Refining a helical minibinder against an Emticicia agri LytTR-type protein

The starting design is a 72-residue minibinder whose two helices lie against the target, an HTH LytTR-type domain-containing protein from Emticicia agri.

Target sequence: MSRKITQLAYLKTLYKSKNLYDANHIFYTMKTLYVTKKVQVLIDNIRYLQADINYTTIFTCQKENIISTTTIKRLNDKLDSDNFIRINKKIIINRVFIRNYSFDNNKIILDNGEIFSLSRRKNRALRDILEIH

Starting design: DPEDKEINSFITEFSDWFVKELKELRKSGKKSEKEIKKLVSQSREGYKNLNLMFGNVVSDKEADKIFSKVFQ

The binder's first helix lays Phe10, Phe14, Trp17 and Phe18 along a helical surface running from target Leu8 to Phe27. Its second helix hydrogen-bonds to target Asn24 and reaches toward the strand residues Gln40 and Leu42. All structures and outcomes here come from computational prediction of the interface, and none is measured. Each mutant is made from, and compared with, the reference, meaning the best design so far.

1. Val57 to His, in the loop after the binder's second helix, raises predicted affinity sharply. Valine has no stable contact with the target, whereas histidine hydrogen-bonds to the backbone of target Gln40 and to Glu64, against which it also rests. The polar ring probably adds an anchor at the edge of the site, though contacts also shift elsewhere, including a new salt bridge from binder Asp4 to target Lys4. This mutant becomes the reference.

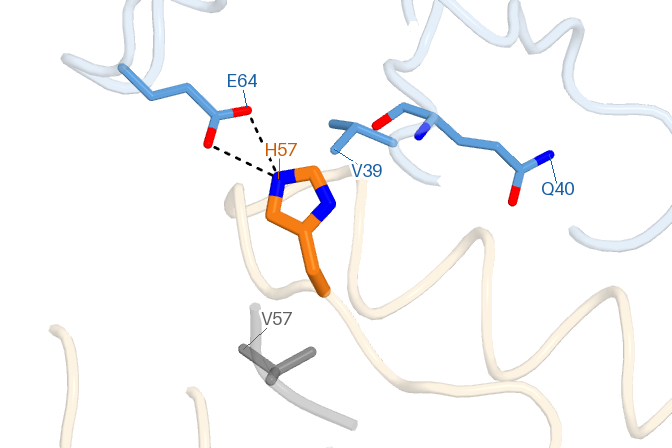
Val57 to His near target Val39, Gln40 and Glu64, with the old side chain in gray, the new one in orange and target residues in blue. Dashes in these pictures mark polar contacts in a single prediction; the text goes by what most predictions agree on, which may be fewer bonds.

2. With Asp4 to Tyr in the first helix and Met53 to Asn in the second, predicted affinity falls steeply. Tyrosine reduces the salt bridge with target Lys4 to a hydrogen bond. Asparagine hydrogen-bonds to target Gln7 but gives up methionine's packing against Phe27 and Met30 and its backbone bond to Gln62. Either substitution could be responsible, and neither is kept.

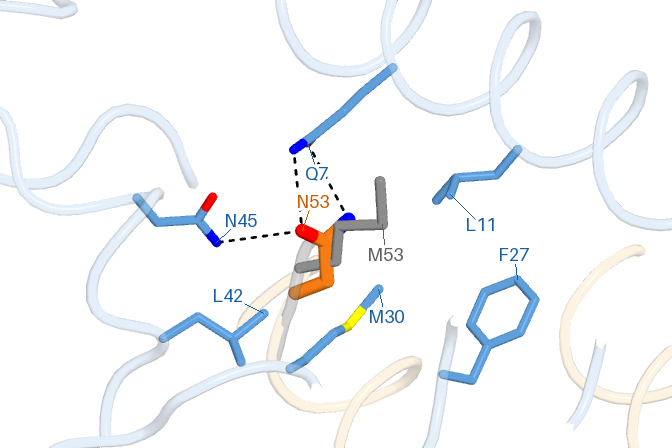
Met53 to Asn among target Gln7, Phe27, Met30, Leu42 and Asn45.

3. Ser43 to Ala, in the second helix, leaves predicted affinity essentially level. The hydroxyl's hydrogen bond to target Asn24 disappears, but a backbone bond to the same residue survives and may be enough here. The reference keeps serine.

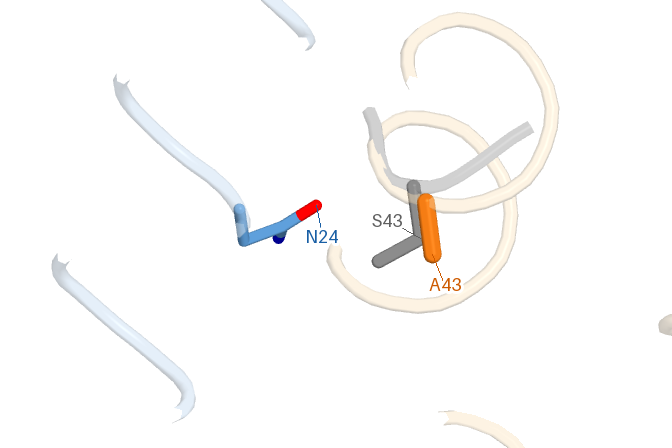
Ser43 to Ala beside target Asn24.

4. Predicted affinity falls when Ser43 goes to Met. Methionine packs against target Leu20 and Asn24 but makes neither of serine's hydrogen bonds, and binder His57 loses its bond to target Glu64. Added nonpolar bulk seems a poor exchange for polar contact with Asn24, and serine stays.

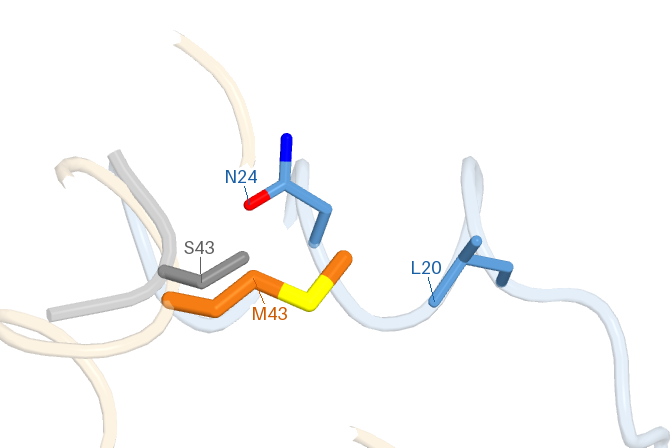
Ser43 to Met with target Leu20 and Asn24.

5. Asn49 to Asp, in the second helix, brings a large fall in predicted affinity. Asparagine hydrogen-bonds to the backbone of target Phe27 and lies against Met30; the mutant cannot be placed reliably, so its contacts are unknown. A plausible cause is that aspartate cannot donate a hydrogen bond to a backbone carbonyl and brings a charge into nonpolar surroundings. Asparagine is retained.

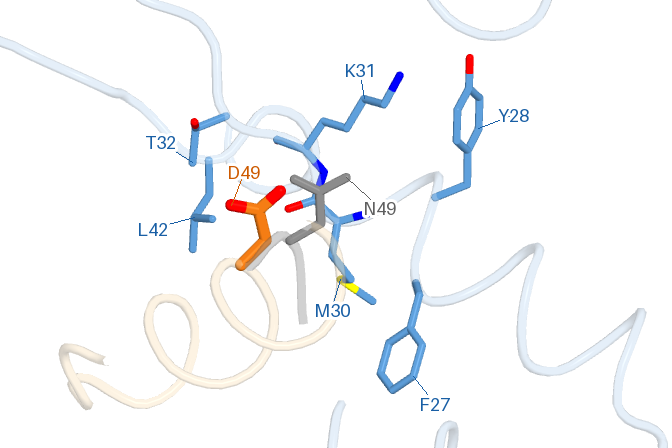
Asn49 to Asp near target Phe27, Tyr28, Met30 and Leu42.

6. Asp4 to Trp together with Lys48 to Glu also makes predicted affinity fall heavily. In the reference, Asp4 pairs with target Lys4, while Lys48, in the second helix, only grazes target Tyr34 and Gln40. The mutant's modelled position is too uncertain to separate the removal of a salt bridge from the reversal of a charge. Both substitutions are dropped.

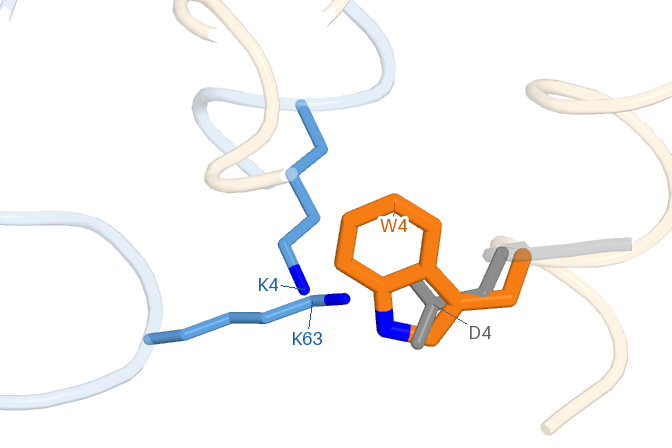
Asp4 to Trp near target Lys4 and Lys63.

7. For Gln42 to Leu, in the second helix, predicted affinity falls. Leucine still leans on target Tyr28 but cannot reproduce glutamine's hydrogen bond to Asn24, and neighbouring binder Ser43 loses its backbone bond to that residue too. Weaker polar contact around Asn24 is the likely cost, so glutamine remains.

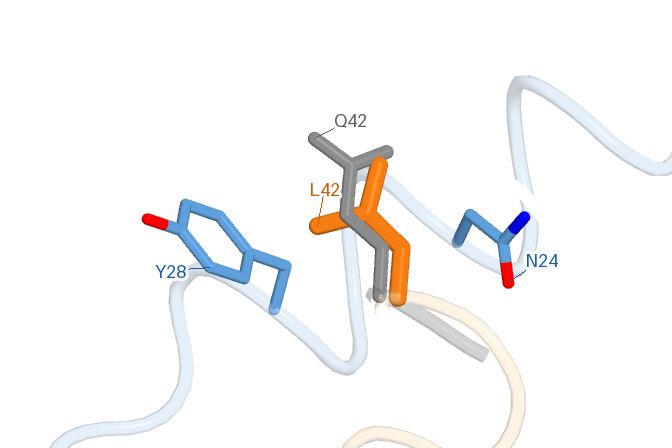
Gln42 to Leu with target Asn24 and Tyr28.

8. Glu13 to Trp, in the first helix, lowers predicted affinity. Glutamate both touches and hydrogen-bonds to target Tyr15. Tryptophan keeps only the packing, and binder Trp17 loses its own contact with Tyr15, suggesting that a second large ring fits badly here. The reference is unchanged.

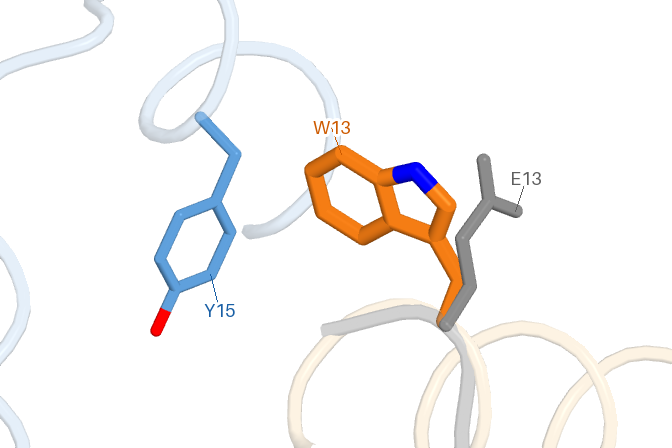
Glu13 to Trp beside target Tyr15.

9. Predicted affinity rises with Phe10 to Tyr, in the first helix. The ring stays against target Lys12 and Tyr15 but leaves Leu8 and Leu11, and its hydroxyl shows no hydrogen bond to the target. Elsewhere, binder Asp1 pairs with target Lys4, binder Glu3 reaches Leu8 and binder Phe18 reaches Phe27, while other contacts lapse. These shifts do not clearly explain the gain. The new reference carries Tyr10 and His57.

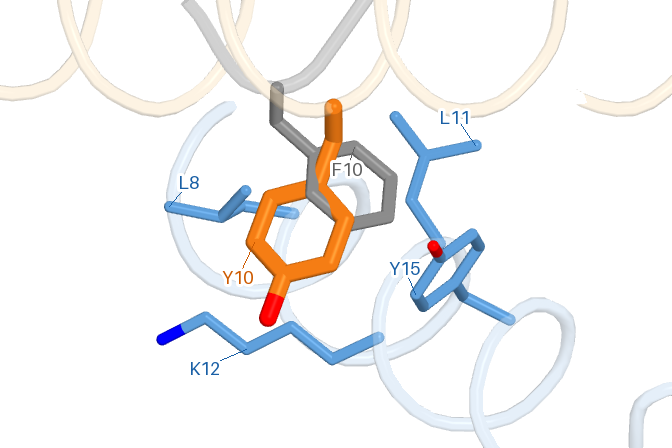
Phe10 to Tyr with target Leu8, Leu11, Lys12 and Tyr15.

10. When Ile7 goes to Gln in the first helix, predicted affinity falls. Isoleucine packs against target Lys4 and Leu8, which glutamine scarcely reaches, and the new contacts of binder Asp1 and Glu3 vanish. A branched nonpolar side chain probably helps seat this end of the helix, and isoleucine is kept.

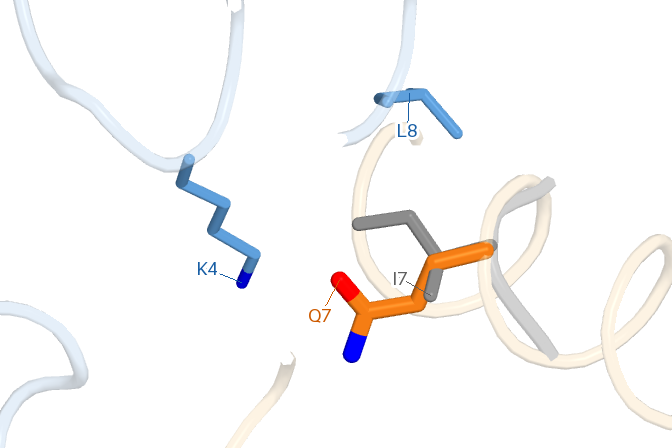
Ile7 to Gln with target Lys4 and Leu8.

11. Ser43 to Ala, now on the Tyr10 reference, makes predicted affinity fall sharply. In this reference, position 43 holds target Asn24 through its side chain alone, so alanine is left with only a glancing contact. The absence of the backbone bond may explain the contrast with mutant 3. The substitution is not adopted.

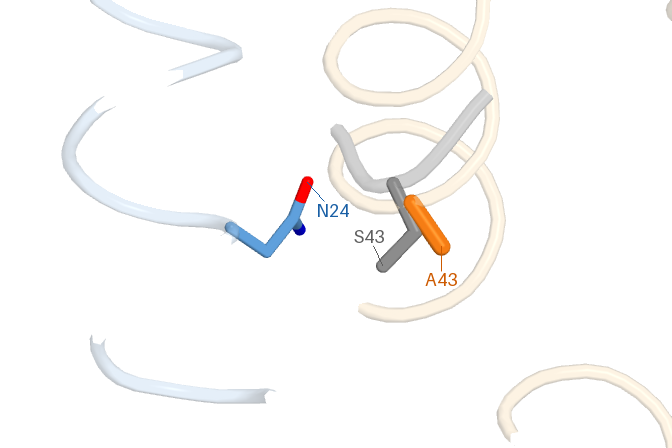
Ser43 to Ala next to target Asn24.

12. Asp4 to Ser, on its own, gives a fall in predicted affinity. Serine hydrogen-bonds to target Lys4 where aspartate forms a salt bridge. Mutants 2 and 6 also remove this charge, and all three results are consistent with the lysine preferring an acidic partner. Aspartate stays.

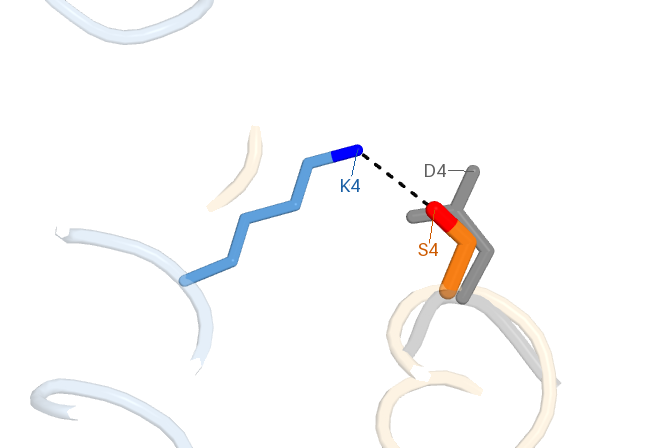
Asp4 to Ser beside target Lys4.

13. Predicted affinity hardly moves for Phe18 to Trp, in the first helix. Phenylalanine touches target Leu20, Ala23, Asn24 and Phe27, and tryptophan retains only Phe27. Binder Tyr10, Trp17 and Leu22 gain packing against target Leu8, Ala23 and Leu20 respectively, which may offset the loss. The reference stands.

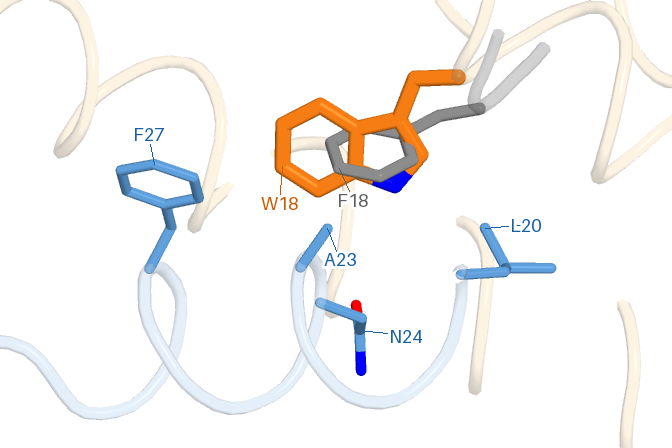
Phe18 to Trp with target Leu20, Ala23, Asn24 and Phe27.

14. Met53 to Ala likewise has little effect on predicted affinity. Packing against target Gln7, Met30 and Leu42 is lost, while the backbone hydrogen bonds to Asn45 and Gln62 persist. The main chain may therefore matter more than the side chain here, although methionine remains in the reference.

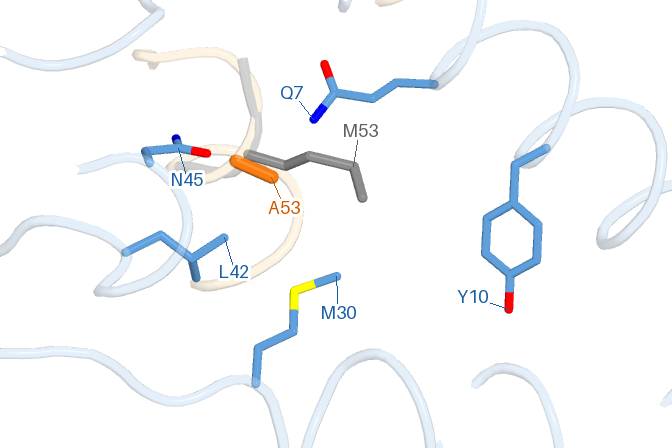
Met53 to Ala near target Gln7, Met30, Leu42 and Asn45.

15. With Glu3 to Val, near the start of the first helix, predicted affinity falls. Glutamate lies along target Ile5 and Leu8, but valine merely brushes Lys4, and binder Asp1 loses its salt bridge to that lysine. Though more hydrophobic, valine appears too short to reach the same surface, and it is set aside.

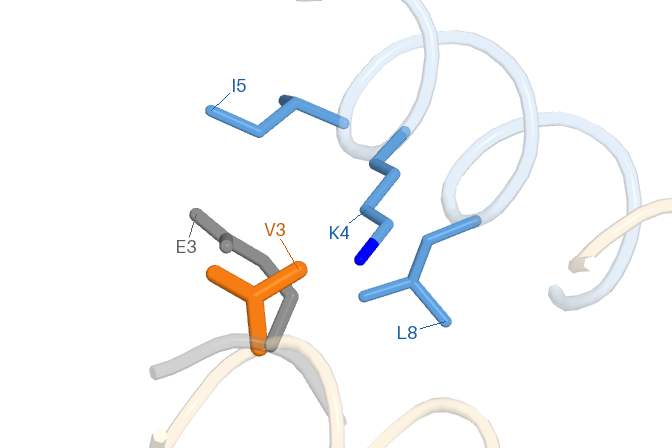
Glu3 to Val with target Lys4, Ile5 and Leu8.

16. A large fall in predicted affinity follows Phe14 to Leu, midway along the first helix. Phenylalanine spans target Leu11, Leu14, Tyr15, Ala23 and Phe27; leucine reaches only Tyr15 and Phe27, and binder Glu13 loses its hydrogen bond to Tyr15. The smaller side chain probably underfills this hydrophobic pocket, so phenylalanine is kept.

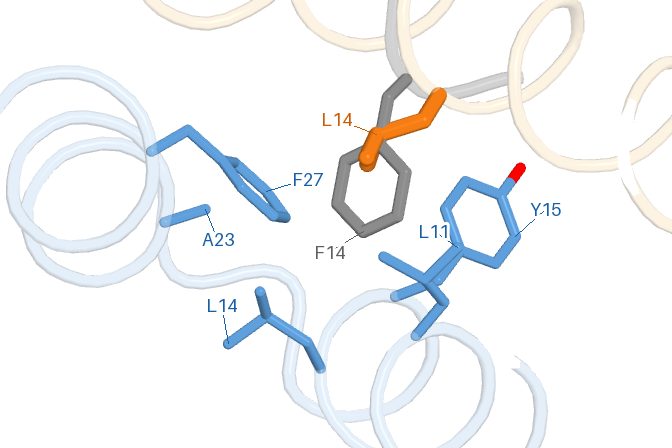
Phe14 to Leu among target Leu11, Leu14, Tyr15, Ala23 and Phe27.

17. Combining Phe18 to Trp with Ser43 to Ala makes predicted affinity rise. Alanine again has almost no contact with target Asn24, but tryptophan now hydrogen-bonds to it while packing against Ala23 and Phe27. On this same reference, tryptophan alone is neutral and alanine alone is strongly unfavorable, so the gain belongs to the pair. Removing the serine hydroxyl plausibly lets the indole NH take over as the partner of Asn24. Both substitutions are carried forward.

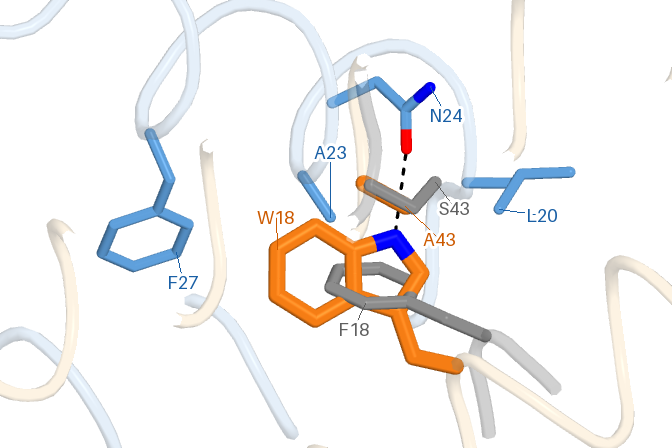
Phe18 to Trp and Ser43 to Ala with target Leu20, Ala23, Asn24 and Phe27.

Mutant 17 is the best design overall, carrying Tyr10, Trp18, Ala43 and His57. Its interface is confidently modelled, and its predicted affinity is far above that of the starting design.

Final design: DPEDKEINSYITEFSDWWVKELKELRKSGKKSEKEIKKLVSQAREGYKNLNLMFGNHVSDKEADKIFSKVFQ

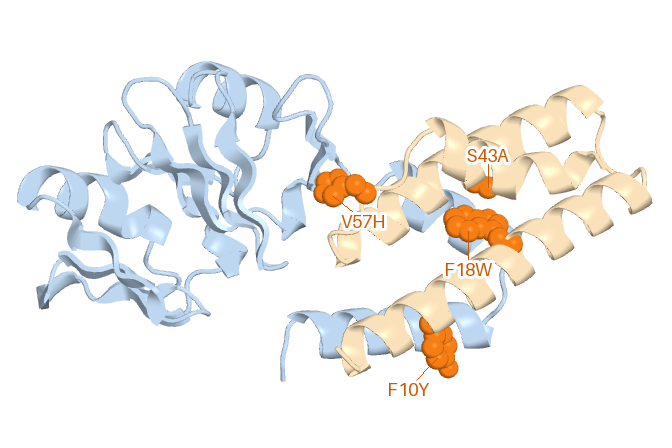
The whole final complex, with the target in pale blue, the binder in pale orange and the side chains that differ from the start as orange spheres.

Against this target, the predictions favor an aromatic face on the binder's first helix: Phe14 filling the pocket between target Leu11 and Phe27, flanked by Tyr10 and Trp17. Near target Lys4 and Leu8, they favor an acidic Asp4, a nonpolar Ile7 and the reach of Glu3. Target Asn24 appears to need a hydrogen-bonding partner, best supplied here by Trp18 paired with a small Ala43. Further polar anchors are binder Asn49 at the backbone of target Phe27 and binder His57 at target Glu64, while position 53 tolerates alanine. The predictions argue against shrinking Phe14, putting aspartate at 49, removing the charge at 4, or placing hydrophobic bulk at 13, 42 or 43. Positions 18 and 43 are best varied together, since their separate effects do not foretell their joint one.